Client: The target is an HTH hxlR-type domain-containing protein from Bacteroidota.

Target sequence: MLTREGCPKNVLAIKDALEALEGKWKLLIMLSLSTGTKRFKEISKDINGITDKMLSKELKMLEENKLIKRDVFDTFPPTVEYSITKHGKSIEKVLDALYLWGLEHRKQVMQK

Starting nanobody, numbered sequentially: EVQLVESGGGLVQAGGSLRLSCVASGINFNLIVMAWYRQPPGNERDWVATIRPWRTLYADSVKGRFTVSRDNAKNTLYLQMNSLEPEDTATYYCWDAMKEIWGQGTLVTVSS

Folding the sequences together gives this model.
């Protein structure tokens, strides 16, 4: 959790990044939303094995961290949509770096 | 219950070209993060390329020769392989990172 201004806690920015993206689901949700605005069930279908309870929890945390936006429309029945924010899109460079590092890491671990 | 089925493998002369397809089947399937891997005879499965909504990444050994593309309307991932060499001989697999499923593979043999 980010500290309030005027308090020098969590000065290591990496801790802030890890808190915002921790767990195995947040990055997958961001990948799903990188292709466009989606409803809850559409996100669920994109990700293997996530429960509705877990997806709801993760979406709430991503919204609280301003990585995604939740919009409610007055339709019949009411429609809820999720989309990636400008701040959320900045994560693409982080995902690229993690992926390339992960490929090399796997090679090192499997090396004899 | 999504399935990935590769096709387009076969025997080709060195210097030739071949186009592989990977068709995703199943209800409400979206291609978001997909990859190609290959397994040379008697060796481990090696990463070839990964396509993401914003970027495609290639292994150094195939850069400039191989191109990944997709057609989301047909739920199909493609691998265009040019300037093939005997070292490219392998069983080629597609992989869906979101669903964590493999295709069955298609054999490519490059003769000298």
């Amino acid at each position: 959790m980010l500290t309030r201004e005027g308090c020098p806690k969590n000065v290591l920015a990496i801790k802030d990044a890890l808190e915002a993206l921790e767990g195995k689901w947040k990055l997958l949700i961001m990948l799903s939303l990188s292709t466009g605005t989606k409803r809850f069930k559409e996100i669920s279908k994109d990700i293997n094995g996530i429960t509705d309870k877990m997806l709801s929890k993760e979406l709430k945390m991503l919204e609280e961290n301003k990585l995604i936006k939740r919009d409610v429309f007055d339709t019949f029945p009411p429609t809820v949509e999720y989309s990636i924010t400008k701040h959320g899109k900045s994560i693409e460079k982080v995902l690229d770096a993690l992926y390339l590092w992960g490929l090399e890491h796997r090679k090192q671990v499997m090396q004899k | 219950e999504v399935q990935l089925v590769e096709s387009g493998g076969g025997l080709v002369q060195a210097g030739g070209s071949l186009r592989l397809s990977c068709v995703a089947s199943g209800i409400n399937f979206n291609l978001i993060v997909m990859a190609w891997y290959r397994q040379p005879p008697g060796n481990e499965r090696d990463w070839v390329a990964t396509i993401r909504p914003w970027r495609t990444l290639y292994a150094d050994s195939v850069k400039g020769r191989f191109t990944v593309s997709r057609d989301n309307a047909k739920n199909t991932l493609y691998l265009q392989m040019n300037s093939l060499e005997p070292e490219d001989t392998a069983t080629y697999y597609c992989w869906d990172a979101m669903k964590e499923i493999w295709g069955q593979g298609t054999l490519v043999t490059v003769s000298s």

Consultant: All structures and changes in binding here are computed, not measured.

Client: Could R52->F in the binder's CDR2 give it a tighter hold?

Consultant: Yes, a tighter hold is predicted. Arginine forms a salt bridge with target D96 and lies against target Y99. Phenylalanine keeps only the Y99 contact, suggesting that an aromatic partner matters more here than charge. This becomes the working design.

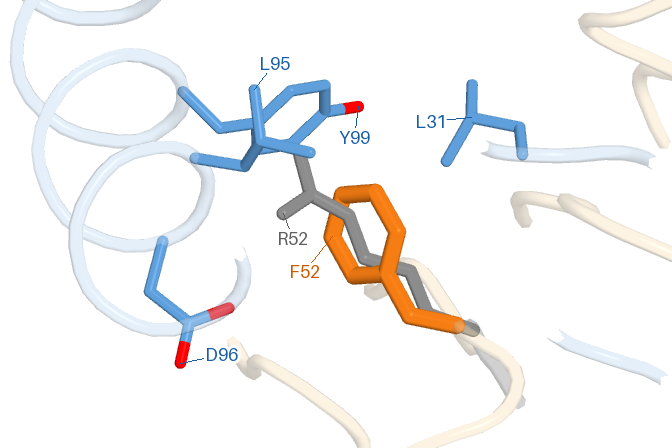
R52->F near target D96 and Y99, with the old side chain gray, the new one orange and target residues blue. In every panel, a dashed line is a polar contact in that particular model; the discussion ignores those that don't recur across predictions.

Client: Estimate whether F52->M/P53->L improves, impairs or maintains binding.

Consultant: It likely impairs it greatly. Methionine still meets target Y99, and leucine, like proline, meets target S34 and T35, but binder W54 loses S34. Removing the rigid proline may unsettle CDR2, though either substitution could be responsible.

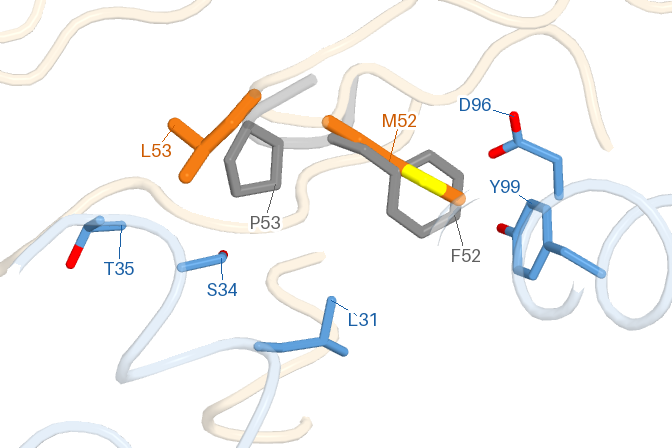
F52->M/P53->L near target S34, T35 and Y99.

Client: Would the binder bind better or worse after F52->L/P53->T?

Consultant: Worse, in the prediction. Leucine leaves target Y99 and only grazes D96. Threonine gains a hydrogen bond to target S34 but gives up T35, and binder W54 again loses S34.

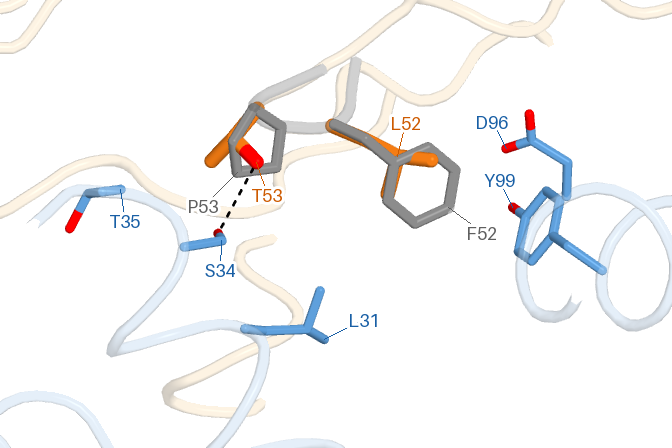
F52->L/P53->T near target S34, T35, D96 and Y99.

Client: Could I32->T/F52->P tighten the hold?

Consultant: No, a far looser hold is expected. I32, in CDR1, normally nestles against target L31, S32, T35 and D46, while F52 meets Y99. With both replaced, no reliable bound arrangement emerges, so the new contacts are unknown.

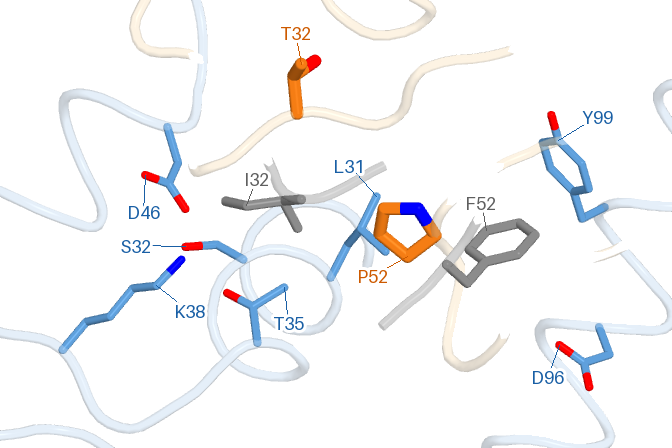
I32->T/F52->P near target L31, T35, D46 and Y99.

Client: What is your estimate for N30->M/F52->S?

Consultant: It likely impairs binding severely. In CDR1, methionine trades a hydrogen bond to target D46 for contact with T35. Serine finds no stable partner, and binder W54 switches its hydrogen bond from target D96 to S34.

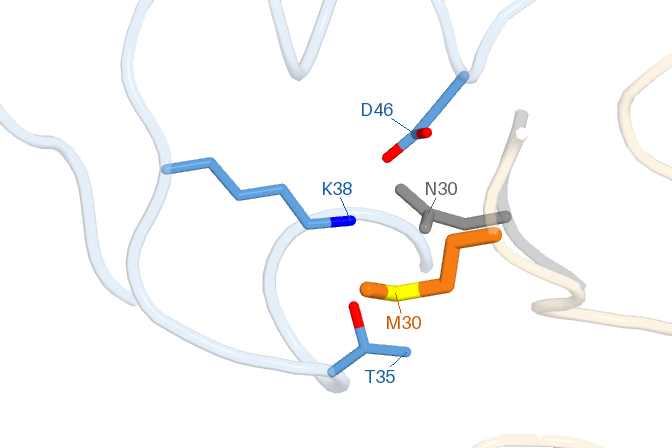
N30->M near target T35, K38 and D46.

Client: Is binding better or worse after I32->F?

Consultant: Worse, the prediction suggests. The ring retains target T35 and D46 but loses L31 and S32. It probably fits this spot less well than the compact, branched isoleucine.

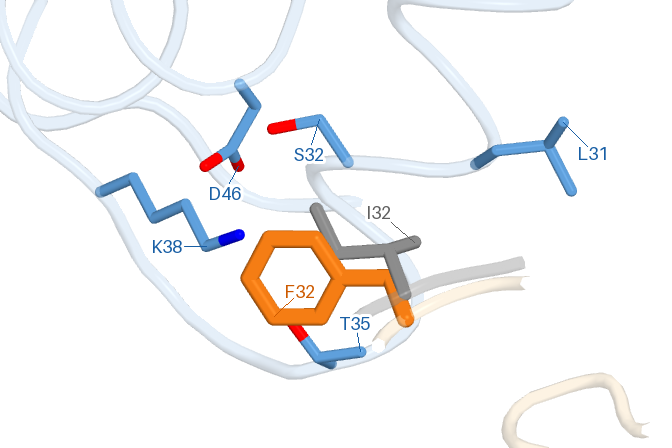
I32->F near target L31, S32, T35 and D46.

Client: Could F52->V strengthen the grip?

Consultant: No, the modelled grip is looser. Valine makes no lasting target contact. It is hydrophobic, but apparently too short to reach target Y99 as phenylalanine does.

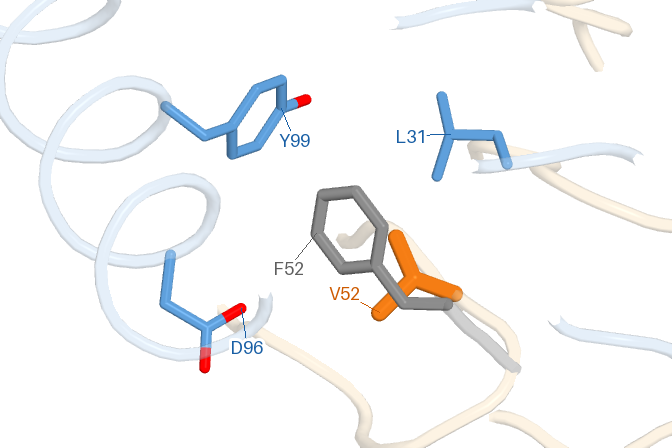
F52->V near target L31, D96 and Y99.

Client: Does T50->V/R55->S, in CDR2, improve, impair or maintain binding?

Consultant: It likely maintains it. Valine still touches target Y99 without threonine's hydrogen bond, and serine replaces the salt bridge to target D96 with a hydrogen bond. New contacts may compensate, including a hydrogen bond from binder framework residue W47 to Y99. The working design still carries only R52->F.

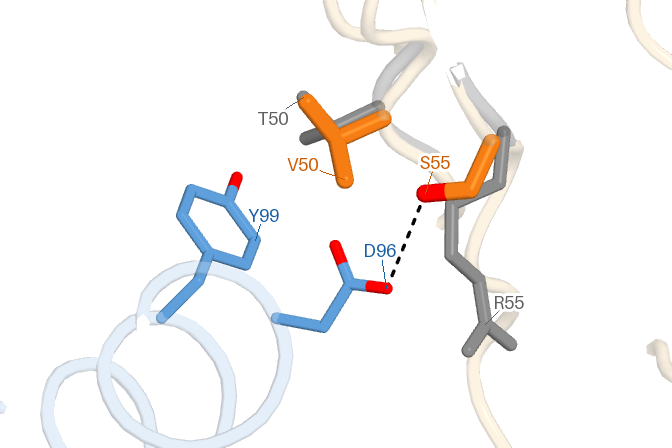
T50->V/R55->S near target D96 and Y99.

Client: Would F52->S alone bind better or worse?

Consultant: Worse, as computed. Contact between position 52 and target Y99 disappears, and binder W54 again swaps target D96 for S34. The drop is smaller than with N30->M included, so that substitution probably adds its own cost.

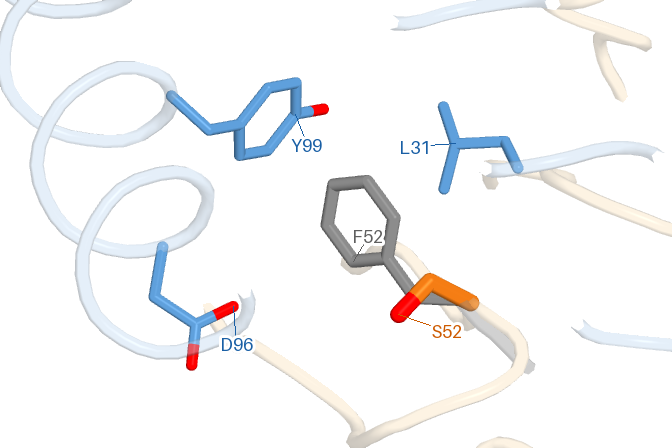
F52->S near target L31, D96 and Y99.

Client: Could R55->M give a firmer hold?

Consultant: No, a looser one is predicted. Methionine stays against target D96 but cannot form arginine's salt bridge. A long nonpolar chain may be a poor neighbor for that carboxylate.

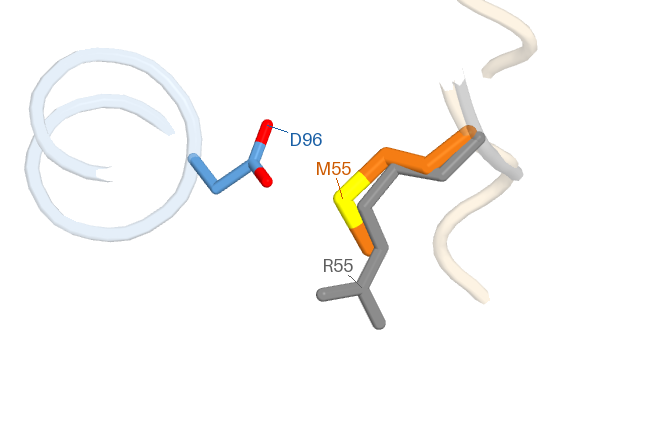
R55->M beside target D96.

Client: How do you estimate N28->Y, in CDR1, affects binding?

Consultant: It likely maintains it. Asparagine and tyrosine both rest against target K45, and the larger ring finds no further partner. The substitution is not kept.

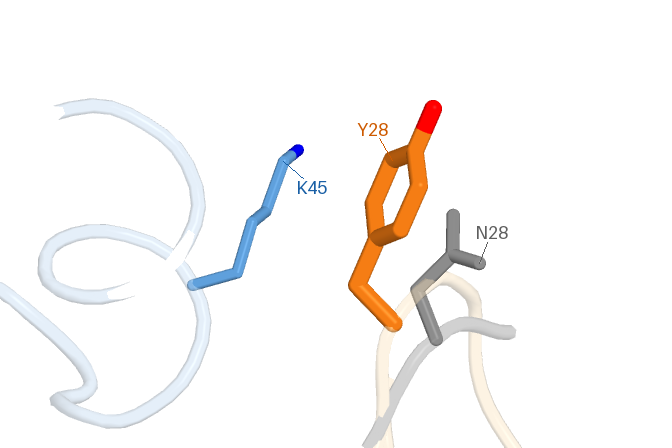
N28->Y beside target K45.

Client: Better or worse after F52->Q/W54->M?

Consultant: Much worse, by prediction. W54 spans target L31, S34, E92 and L95 and hydrogen-bonds to D96, whereas methionine merely brushes E92. Glutamine only skims target D96 and Y99. Losing both rings seems to strip away much of CDR2's contact surface.

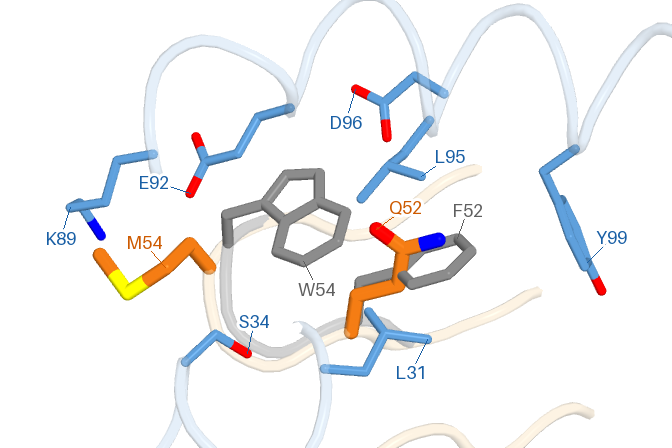
F52->Q/W54->M near target L31, E92, L95, D96 and Y99.

Client: Could W54->Y/R55->H make the hold tighter?

Consultant: No, the predicted hold stays similar. Tyrosine keeps target E92 and L95 but loses L31, S34 and the bond to D96. Histidine hydrogen-bonds to D96 in place of the salt bridge, and binder F52 picks up L31, perhaps offsetting the losses. Neither substitution is kept.

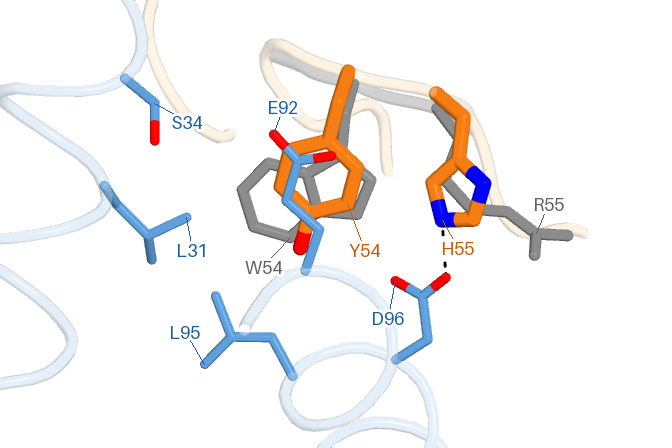
W54->Y/R55->H near target E92, L95 and D96.

Client: Estimate the effect of T50->I/W54->K.

Consultant: It likely impairs binding heavily. Isoleucine leaves target Y99 for L103, and binder W47 loses Y99 too. Lysine exchanges tryptophan's broad contact for a salt bridge with target E92. Another forms between binder D46 and target K107, but these charge pairs apparently cannot replace the lost packing.

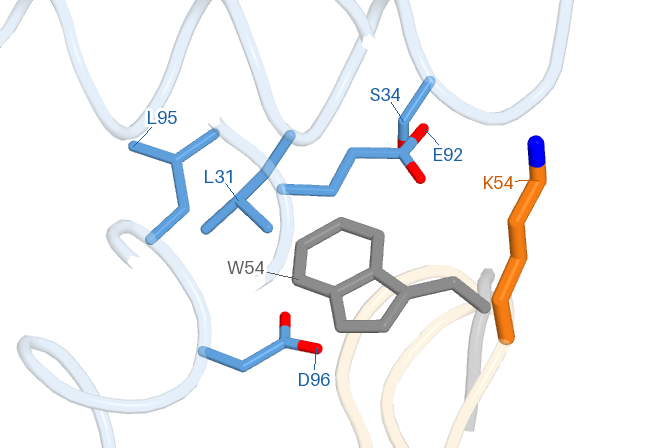
W54->K near target L31, E92, L95 and D96.

Client: Would I32->T alone be better or worse?

Consultant: Worse, according to the prediction. Threonine retains target T35 but loses L31, S32 and D46. With phenylalanine also faring poorly, this site seems to want isoleucine's shape as well as its hydrophobicity.

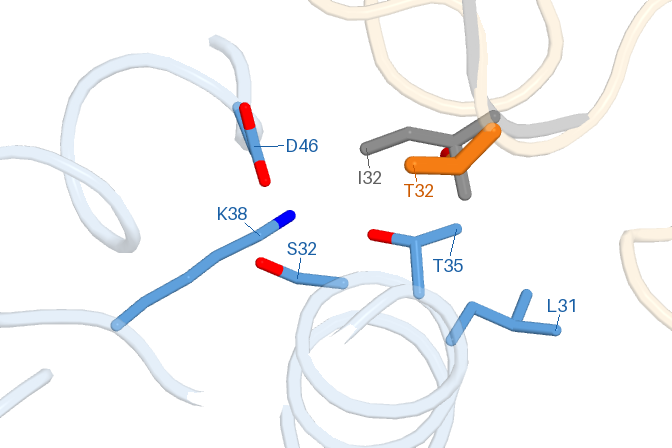
I32->T near target L31, S32, T35 and D46.

Client: Could M34->V/A97->I tighten the binder's hold?

Consultant: Yes, it is expected to. Position 34, in CDR1, makes no stable target contact either way, but isoleucine in CDR3 reaches target Y99, which alanine does not. Binder F52 gains target L31 as I32 loses it, and binder N30 loses its bond to target D46. Extra nonpolar cover for Y99 is a plausible cause, though neither substitution is tested alone. Both join the working design.

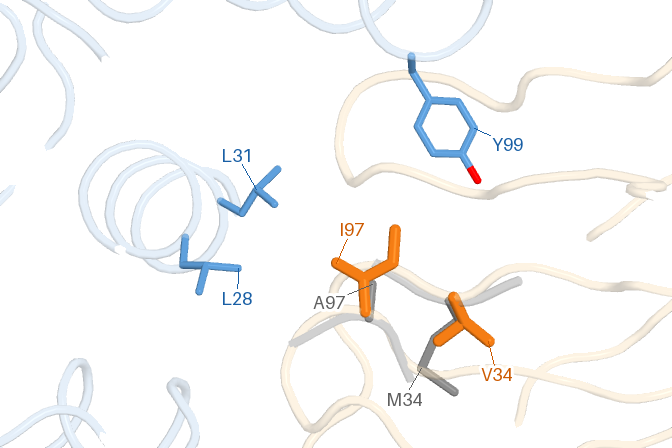
M34->V/A97->I near target L28, L31 and Y99.

Client: Does V33->A/R55->G improve, impair or maintain binding?

Consultant: It likely improves it. Alanine, in CDR1, keeps valine's contact with target L31, and binder I32 regains L31. Glycine abandons target D96 altogether, so that salt bridge is dispensable here. Smaller residues may let the loops settle, but the contacts do not fully explain the gain. Both substitutions are carried forward.

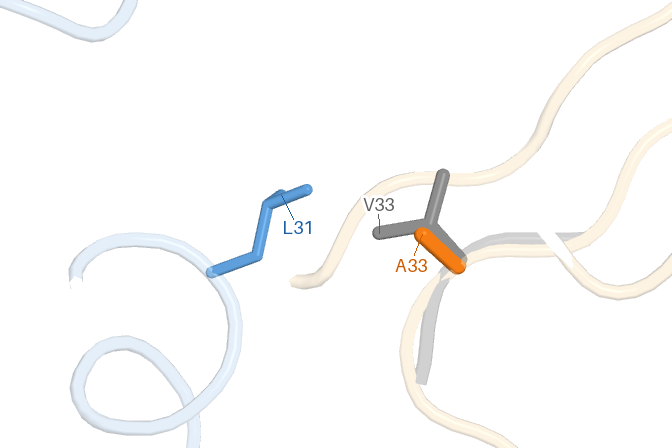
V33->A beside target L31.

Client: Would binding be better or worse after A33->E/F52->Y?

Consultant: Far worse, as modelled. Glutamate brings a charge beside hydrophobic target L31 and makes only glancing contact with it and Y99. Tyrosine hydrogen-bonds to target D96 but gives up phenylalanine's contacts with L31 and Y99. Either added polar group could be the problem.

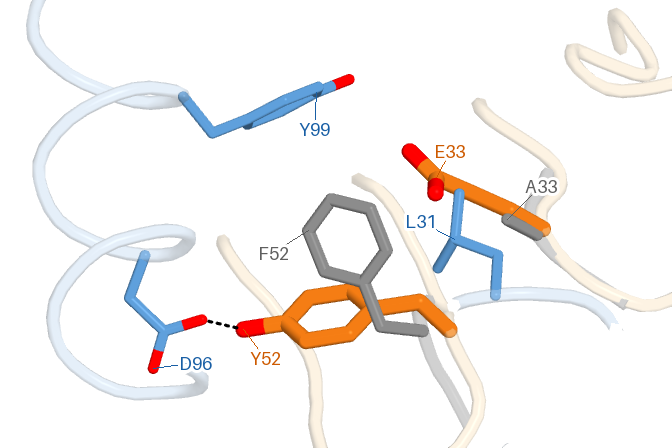
A33->E/F52->Y near target L31, D96 and Y99.

Client: Could W54->Y alone give a tighter hold?

Consultant: No, the computed hold stays similar. Tyrosine loses target L31 and S34 but preserves E92, L95 and the hydrogen bond to D96, while binder F52 gains L95. Either ring seems to serve, and the working design keeps tryptophan.

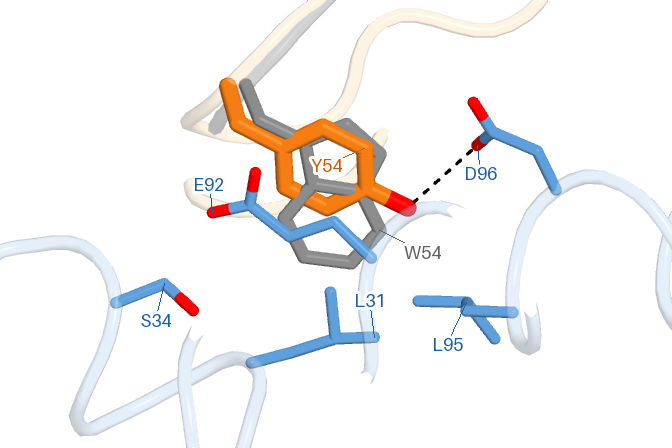
W54->Y near target L31, S34, E92, L95 and D96.

Client: Which candidate is best overall?

Consultant: The one carrying V33->A/M34->V/R52->F/R55->G/A97->I. It is predicted to bind far better than the starting nanobody, with a confidently modelled interface.

Final sequence: EVQLVESGGGLVQAGGSLRLSCVASGINFNLIAVAWYRQPPGNERDWVATIFPWGTLYADSVKGRFTVSRDNAKNTLYLQMNSLEPEDTATYYCWDIMKEIWGQGTLVTVSS

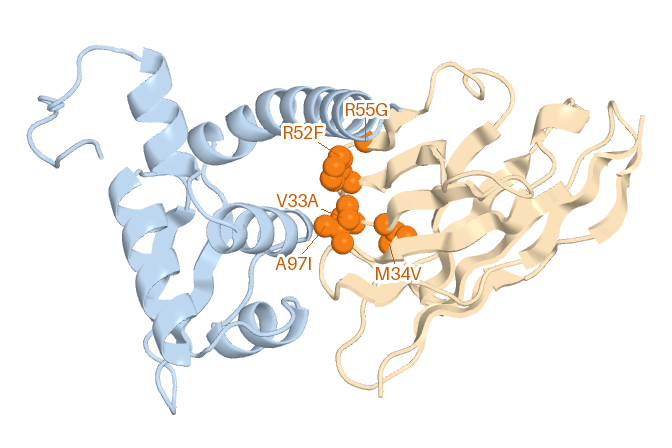
The final complex, with the target pale blue, the binder pale orange and side chains that differ from the start as orange spheres.

Client: What does this target want from a binder?

Consultant: The predictions favor nonpolar and aromatic cover for its helical surface around L31, L95 and Y99. On the binder, that means phenylalanine at 52 against target L31 and Y99, and tryptophan or tyrosine at 54 against target E92 and L95. They also favor isoleucine at 32 and a small nonpolar residue at 33 beside target L31. Proline at 53, isoleucine at 97 and glycine at 55 belong to the best combination, though their separate contributions are unresolved.

Binder W47, T50 and L57 surround target Y99, while binder M98 meets target L28 and L31 and bonds through its backbone to N48. Of these, only T50 is varied, so their importance is inferred mainly from contacts.

The predictions argue against small or polar residues at 52, a bulky ring or threonine at 32, and methionine at 55. Candidates with a flexible chain at 54 or glutamate at 33 also fare badly, though always alongside another substitution. Above all, avoid trading a well-fitted ring for a salt bridge or hydrogen bond.